# Fitting an antibody to a bacterial DUF433 protein

A tyrosine sits in a loop of this bacterial DUF433 domain-containing protein, just past an acidic stretch of helix. The surface around it was the target for a series of antibody Fv variants. All structures and outcomes described here came from computational predictions, and none was measured in an experiment.

Target sequence: MTLLDRITVNPLQCGGRPCIRGMRIRVSDVLDLLGAGVEVDEILSDYPDLEREDIHAALLWASRYVNHPRLSA

Starting antibody: VH: QVQLVQSGAEVKKPGSSVKVSCKASGGYFTLLPIHWVRQAPGQGLEWIGRILPLSDSTNYNQKFKGRATITADKSTSTAYMELSSLRSEDTAVYYCARAEYSRGGLLSYWGQGTLVTVSS VL: QIQLTQSPSSLSASVGDRVTITCSASSSVSNIYWYQQKPGKAPKAWIYYTSNLESGVPSRFSGSGSGTDYTLTISSLQPEDFATYYCQQKDGPILTFGGGTKVEIK

The predicted pose of the binder on its target:
């Protein structure tokens, strides 16, 4: 299982947005917490179902997403 | 600026229930927990529980044995704490509180408090 | 659930005195947080991560400790320092408070 396997996309969950291991926690929620300056250990303390690798997975996923060439219609 | 505004004082009879509201402004309502803490007259601070509004996940002090129910309404940025089967020893000021992101577990922001009086 | 025991429960002191308040945990904790509370007011955040003073807290206050034993010290008590002080810990999502220490005028 690779790190990115932790990121799930389900049309019936989270509005089809990328989420952590099928939970109602989106990649963007993790990024918002980090961007607000919340320490990783504090995030994990308040979200006990999250694992440290989930934080890394969210960051890696976001990095690859912003790095893709933009495709216009 | 984070602000927490609570509902007004209540007088209740033993055996009834009370529901206190806490409207939050500023900050990340859905992503950070809201805590409830009470203080009986002349007594110390007592943690009741908390809710994480994103997932509706809750945790409670065992002392309250399911008498406390904490909920959140994300659309109005409001948390609620309901305490049932009230007794005279439940007379207290009830606070909602939130952490500041860079301060770990410190509750940096407190509501003004809601006095709940339980008397026969 | 981790219990915090503060000692003493109250003390009388004079302006200029050195005051030490202890907070003992029933099992090891990573950090202790402290609050100052004056009558009729909500608690005020005071010390975070054991030893860091919140903004506006005078330098005469200090916090220290590790494991199960933590202290709050006021090096030279001032009139505005007469209050009740509470310690708190966080264990995952669970908080507990100490019973408080009331610092009174002698």
């Amino acid at each position: 299982m690779t790190l990115l396997d932790r990121i799930t996309v389900n049309p019936l969950q989270c509005g089809g947005r990328p989420c952590i291991r099928g939970m109602r926690i989106r990649v963007s929620d993790v990024l918002d917490l980090l961007g607000a300056g919340v320490e990783v250990d504090e995030i994990l303390s308040d979200y006990p179902d999250l694992e440290r690798e989930d934080i890394h997975a969210a960051l890696l996923w976001a990095s690859r997403y912003v790095n893709h060439p933009r495709l216009s219609a | 600026q984070v602000q927490l505004v609570q509902s007004g004082a209540e007088v209740k009879k033993p055996g009834s229930s009370v529901k206190v509201s806490c409207k939050a402004s500023g900050g990340y309502f859905t992503l950070l927990p809201i805590h409830w803490v009470r203080q009986a007259p002349g007594q110390g601070l007592e943690w009741i529980g908390r809710i994480l509004p994103l997932s509706d996940s809750t945790n409670y002090n065992q002392k309250f044995k399911g008498r406390a129910t904490i909920t959140a309404d994300k659309s109005t940025s409001t948390a609620y704490m309901e305490l049932s089967s009230l007794r005279s020893e439940d007379t207290a000021v009830y606070y909602c509180a939130r952490a500041e992101y860079s301060r770990g577990g410190l509750l940096s922001y407190w509501g003004q408090g809601t006095l709940v009086t339980v008397s026969s | 659930q981790i219990q915090l025991t503060q000692s003493p429960s109250s003390l009388s002191a004079s302006v200029g005195d050195r005051v030490t308040i202890t907070c003992s945990a029933s099992s090891s904790v990573s950090n202790i947080y402290w609050y100052q509370q004056k009558p009729g007011k909500a608690p005020k955040a005071w010390i975070y991560y054991t030893s860091n003073l919140e903004s506006g807290v005078p330098s005469r206050f200090s916090g220290s400790g590790s494991g199960t034993d933590y202290t709050l010290t006021i090096s030279s008590l001032q009139p505005e320092d007469f209050a009740t002080y509470y310690c708190q810990q966080k264990d995952g999502p669970i908080l507990t408070f100490g019973g408080g220490t009331k610092v009174e005028i002698k």

Residues are numbered sequentially along each chain, not by an antibody convention. At the start, that tyrosine, target Y47, met heavy-chain L31, L52 and L54, while light-chain K90 paired with target E42 and D46. Each variant was built from and compared with the best design so far, called the parent.

## 1. Heavy-chain position 101

The first change was Y to A at position 101 in heavy-chain CDR-H3, where tyrosine lay against target A36 and V38. The modelled interface improved, and this variant became the parent. Alanine kept only the A36 contact, while light-chain K90 gained packing against target E42. Removing the ring may have let the surfaces settle together.

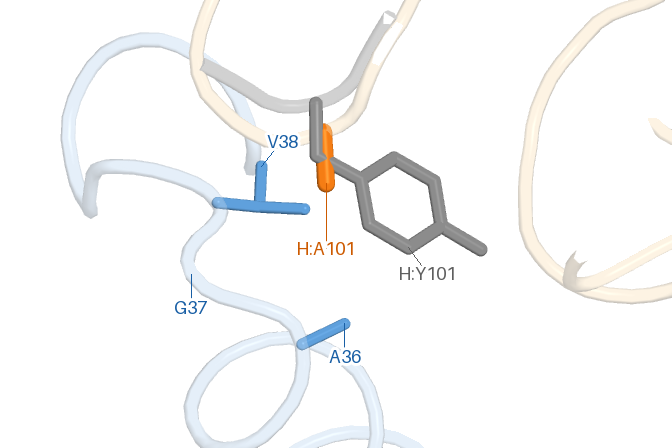
Y to A at heavy-chain position 101, with the old side chain gray, the new one orange, and target A36, G37 and V38 blue. Throughout, dashed lines are the polar contacts of just the one model drawn; the text follows the consensus of the predictions, so the two can differ.

## 2. Heavy-chain positions 28 and 102

Two heavy-chain changes came together: Y to L at position 28 in CDR-H1 and S to R at position 102 in CDR-H3. The tyrosine had rested on target A36, and the serine had grazed target G37.

Predicted affinity rose, and both were carried forward. Leucine still met A36, and arginine packed against G37. Heavy-chain A101 shifted onto target G37 and V38, heavy-chain S55 gained a backbone hydrogen bond to target R24, and light-chain K90 lost its bond to target S45. Better coverage of G37 may have helped, but neither change can be credited alone.

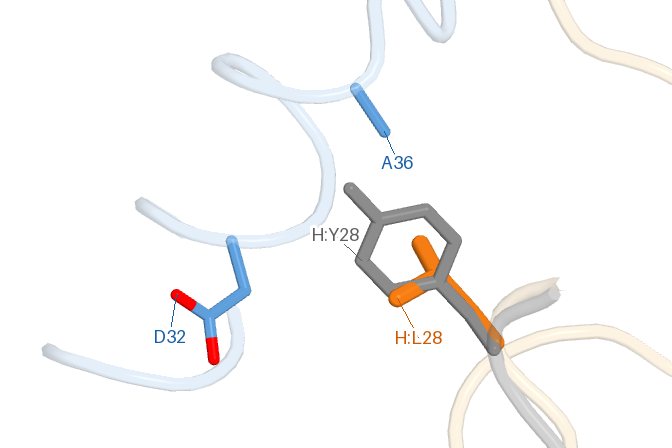
Y to L at heavy-chain position 28, beside target D32 and A36.

## 3. Light-chain position 90

Light-chain K90, in CDR-L3, formed salt bridges with target E42 and D46. With K to T at position 90, predicted affinity fell sharply. Threonine made no lasting target contact, and several hydrogen bonds disappeared elsewhere. A new salt bridge from heavy-chain R50 to target D46 did not compensate. The acidic pair probably needed lysine's reach and positive charge.

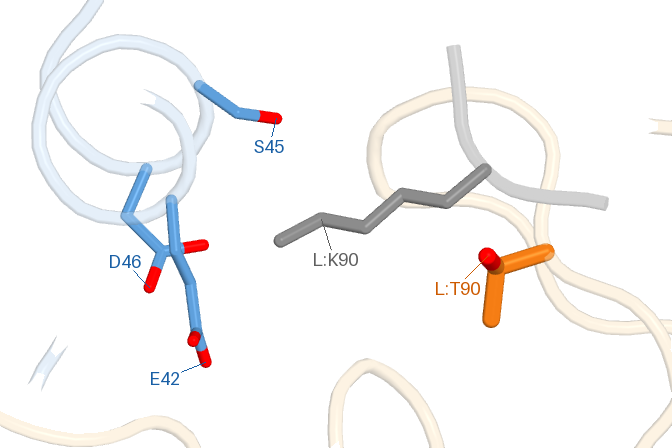
K to T at light-chain position 90, with target E42, S45 and D46.

## 4. Heavy-chain position 50

In heavy-chain CDR-H2, R to Y at position 50 replaced an arginine hydrogen-bonded to the backbone of target D46. The modelled interface deteriorated. Tyrosine also bonded to that backbone, suggesting that arginine offered something more, perhaps its charge near an acidic surface.

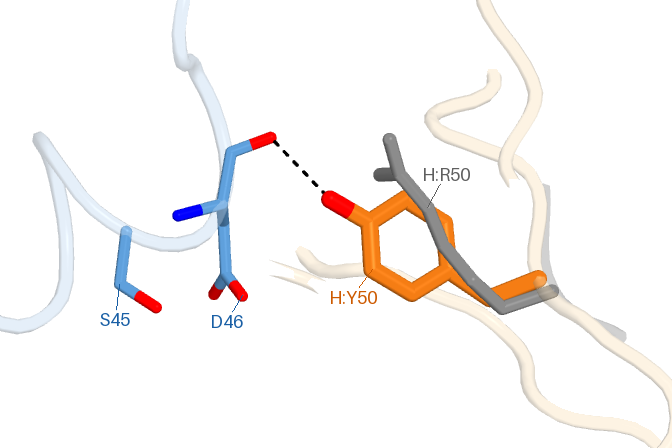
R to Y at heavy-chain position 50, near target S45 and D46.

## 5. Heavy-chain position 101

Heavy-chain A101 now sat against target G37 and V38, and A to Y at position 101 restored the original residue. Predicted affinity fell. The ring kept both contacts and added target A36, so touching more of the target was not enough. This spot seemed to prefer a small side chain.

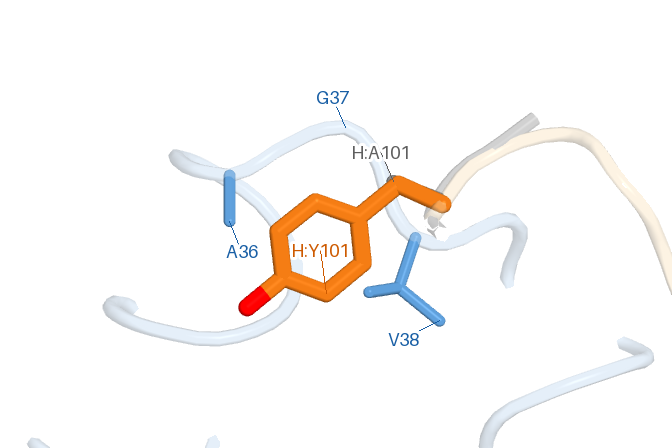
A to Y at heavy-chain position 101, with target A36, G37 and V38.

## 6. Heavy-chain position 105

The change G to R at position 105 replaced a heavy-chain CDR-H3 glycine that only brushed target E42. The modelled interface deteriorated. Arginine formed salt bridges with target E42 and D46, but heavy-chain R50, L54 and S55 each lost a contact. Accommodating its bulk may have disturbed CDR-H2, outweighing the charge match.

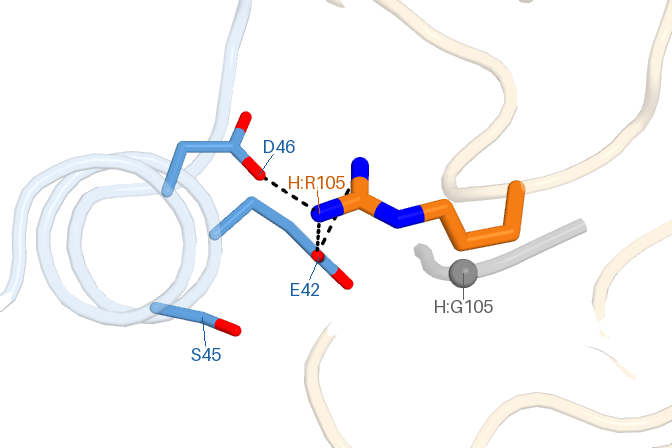
G to R at heavy-chain position 105, alongside target E42, S45 and D46.

## 7. Light-chain position 49

Light-chain Y49, in CDR-L2, hydrogen-bonded to target E39. After Y to R at position 49, predicted affinity held about level, and the parent stayed. A salt bridge replaced the hydrogen bond, while heavy-chain A101 lost its packing with target G37. E39 appeared to accept either partner.

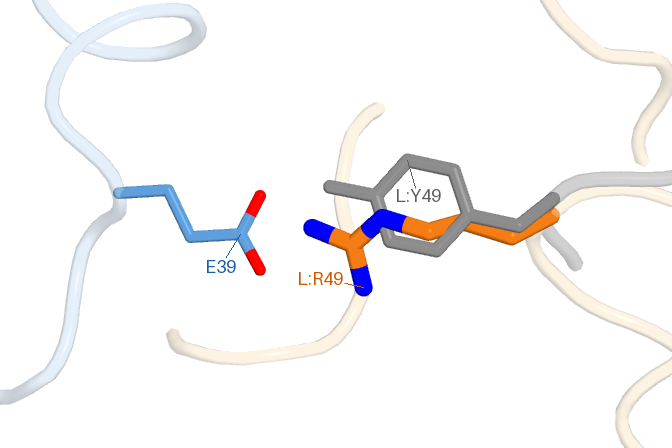
Y to R at light-chain position 49, next to target E39.

## 8. Light-chain position 92

Next came G to Y at position 92 in light-chain CDR-L3, where glycine made a backbone hydrogen bond to target S45. The modelled interface deteriorated badly. Tyrosine lay against target S45 and P48, but the bond was gone, as were contacts from heavy-chain R50 and L54. Glycine probably allowed a backbone shape or close approach that tyrosine could not.

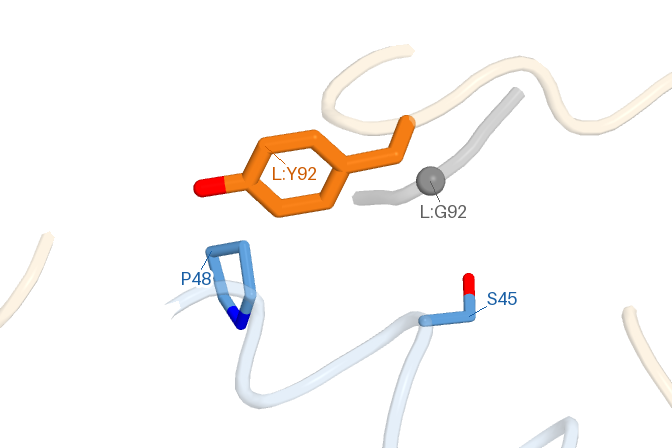
G to Y at light-chain position 92, with target S45 and P48.

## 9. Heavy-chain position 102

Heavy-chain R102 rested against target G37. With R to I at position 102, predicted affinity fell. Isoleucine still covered G37, but heavy-chain A101 slid back to target A36, and heavy-chain S55 lost its bond to target R24. Arginine's flexible length or its charge may have suited this acidic neighbourhood better.

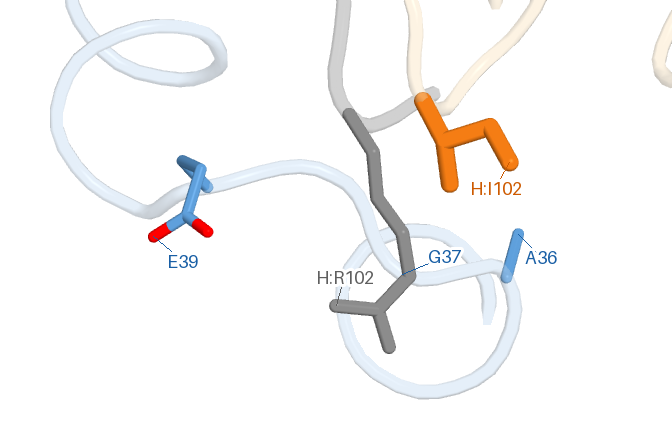
R to I at heavy-chain position 102, near target A36, G37 and E39.

## 10. Heavy-chain position 56

In heavy-chain CDR-H2, D to G at position 56 removed a side chain that scarcely reached target R24. The modelled interface was essentially unchanged, so the parent was retained. Glycine had no persistent target contact. Despite their opposite charges, the aspartate and R24 had apparently contributed little as a pair.

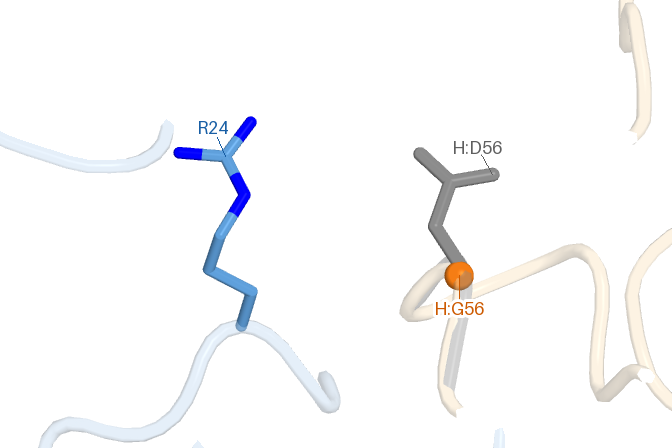
D to G at heavy-chain position 56, beside target R24.

## 11. Heavy-chain position 105

This variant made the change G to S at position 105, where the heavy-chain glycine lightly touched target E42. Predicted affinity hardly moved, and glycine stayed. Serine hydrogen-bonded to E42, while heavy-chain A101 traded target G37 and V38 for A36. A small polar group seemed to fit without a net benefit.

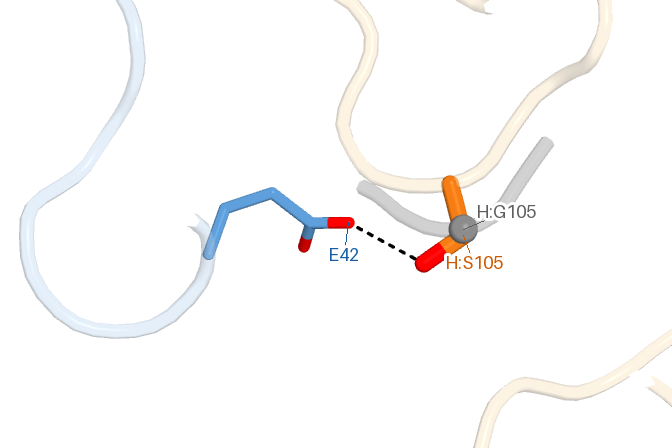
G to S at heavy-chain position 105, with target E42.

## 12. Heavy-chain position 105

The same heavy-chain glycine, at the edge of target E42, underwent G to V at position 105. Predicted affinity fell. Valine also only skimmed E42, and heavy-chain R50, L54 and A101 lost contacts, though others formed. Together with arginine and serine, this suggested little tolerance for bulk here.

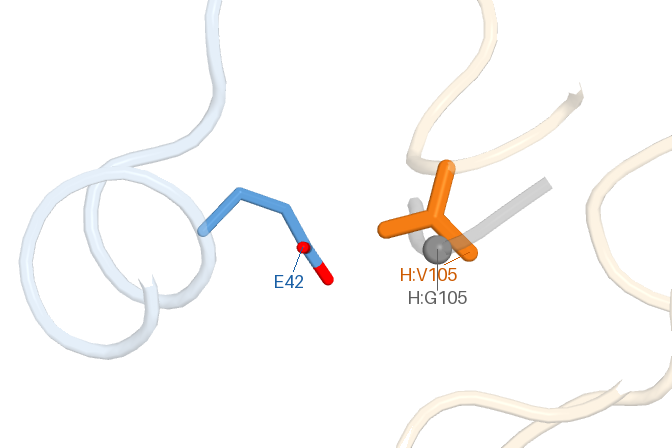
G to V at heavy-chain position 105, near target E42.

## 13. Heavy-chain positions 31 and 102

This heavy-chain variant combined L to Y at position 31, in CDR-H1, with R to H at position 102. Leucine had packed against target D29 and L33 and made a backbone hydrogen bond to target Y47, while arginine had covered target G37.

The modelled interface deteriorated. Tyrosine kept leucine's contacts and added hydrogen bonds to target D29 and D32, and histidine bonded to target G37, E39 and E42. However, light-chain K90 lost its salt bridge to E42. That loss, or the cost of stripping water from polar groups, may have outweighed the gains. Neither change was tested alone.

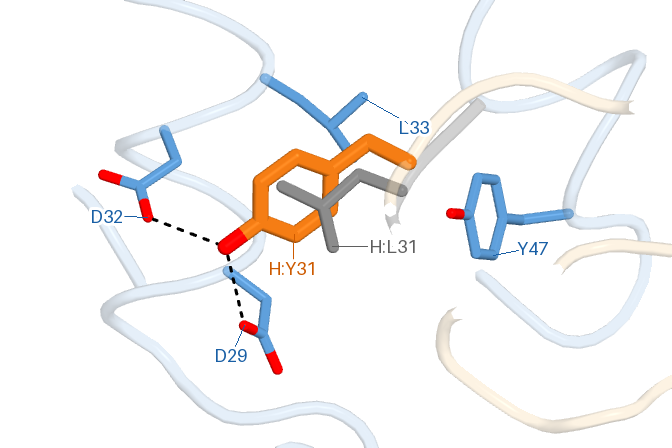
L to Y at heavy-chain position 31, among target D29, D32, L33 and Y47.

## 14. Heavy-chain positions 102 and 105

Heavy-chain R102 leaned on target G37, and heavy-chain G105 just reached target E42. When R to V at position 102 was paired with G to P at position 105, predicted affinity fell. Both new residues made only glancing contact, and heavy-chain R50 and S55 lost their hydrogen bonds to the target. Shorter reach, a stiffer loop or both could have been responsible.

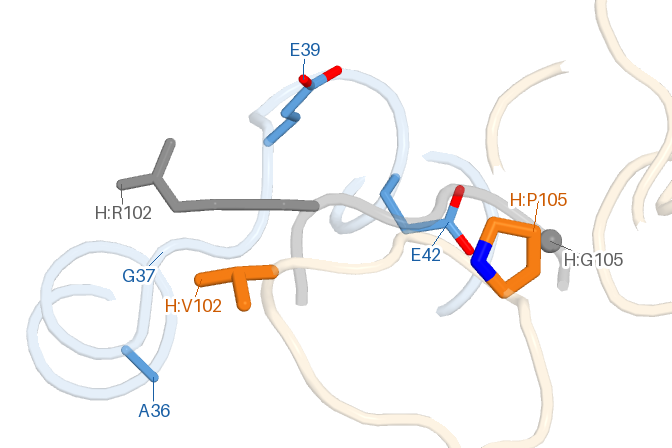
R to V at position 102 and G to P at position 105 of the heavy chain, with target A36, G37, E39 and E42.

## 15. Heavy-chain position 104

In heavy-chain CDR-H3, G to N at position 104 replaced a glycine in faint contact with target E39 and E42. The modelled interface deteriorated. Asparagine packed against E42 and hydrogen-bonded to target D46, but heavy-chain R50, L54 and S55 lost contacts. As with arginine at position 105, a local gain seemed to come at CDR-H2's expense.

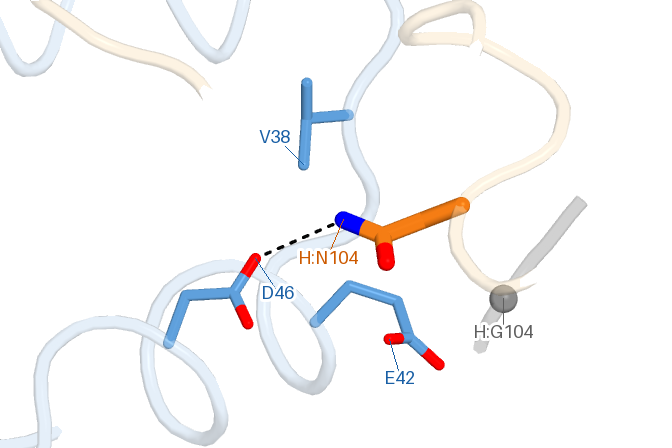
G to N at heavy-chain position 104, beside target V38, E42 and D46.

## 16. Heavy-chain position 55

Heavy-chain S55, in CDR-H2, made a backbone hydrogen bond to target R24. With S to L at position 55, predicted affinity rose, and the change was kept. Leucine preserved the bond and nestled against target R24, I25 and Y47, while light-chain Y49 gained packing with target E39. The new side chain probably extended the hydrophobic patch formed by heavy-chain L52 and L54.

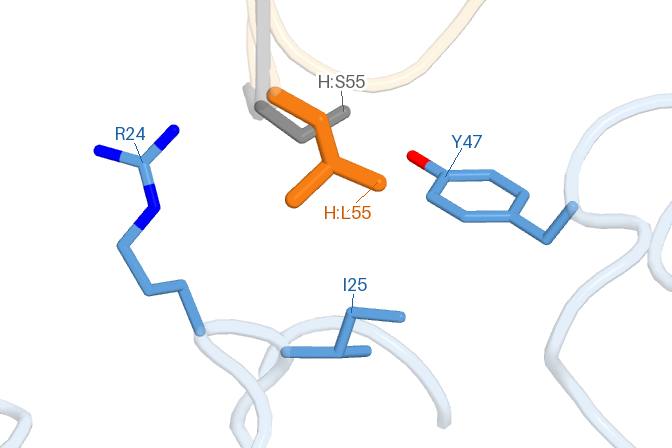
S to L at heavy-chain position 55, with target R24, I25 and Y47.

## What this target wants from a binder

Variant 16 was the best overall, with a confidently modelled interface that was much improved over the start. It carried four heavy-chain changes: Y to L at position 28, S to L at position 55, Y to A at position 101 and S to R at position 102.

Final antibody: VH: QVQLVQSGAEVKKPGSSVKVSCKASGGLFTLLPIHWVRQAPGQGLEWIGRILPLLDSTNYNQKFKGRATITADKSTSTAYMELSSLRSEDTAVYYCARAEARRGGLLSYWGQGTLVTVSS VL: QIQLTQSPSSLSASVGDRVTITCSASSSVSNIYWYQQKPGKAPKAWIYYTSNLESGVPSRFSGSGSGTDYTLTISSLQPEDFATYYCQQKDGPILTFGGGTKVEIK

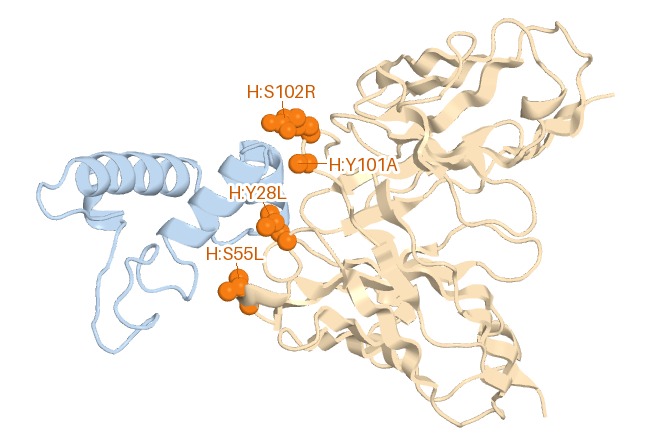
The final complex, with the target pale blue, the antibody pale orange and side chains that differ from the start as orange spheres.

The predictions favored hydrophobic cover around target I25, L33 and Y47, supplied by heavy-chain leucines at positions 31, 32, 52, 54 and 55. At target E42 and D46 they favored long, positive side chains, above all light-chain K90, supported by heavy-chain R50. Target G37 and V38 were best served by a small residue at heavy-chain position 101 with arginine at 102, while target E39 accepted tyrosine or arginine at light-chain position 49.

The models argued against removing the positive charges near the acidic pair, and against adding bulk at light-chain G92 or heavy-chain G104 and G105. Larger residues at those glycines often made new contacts, but established ones were lost and predicted affinity fell.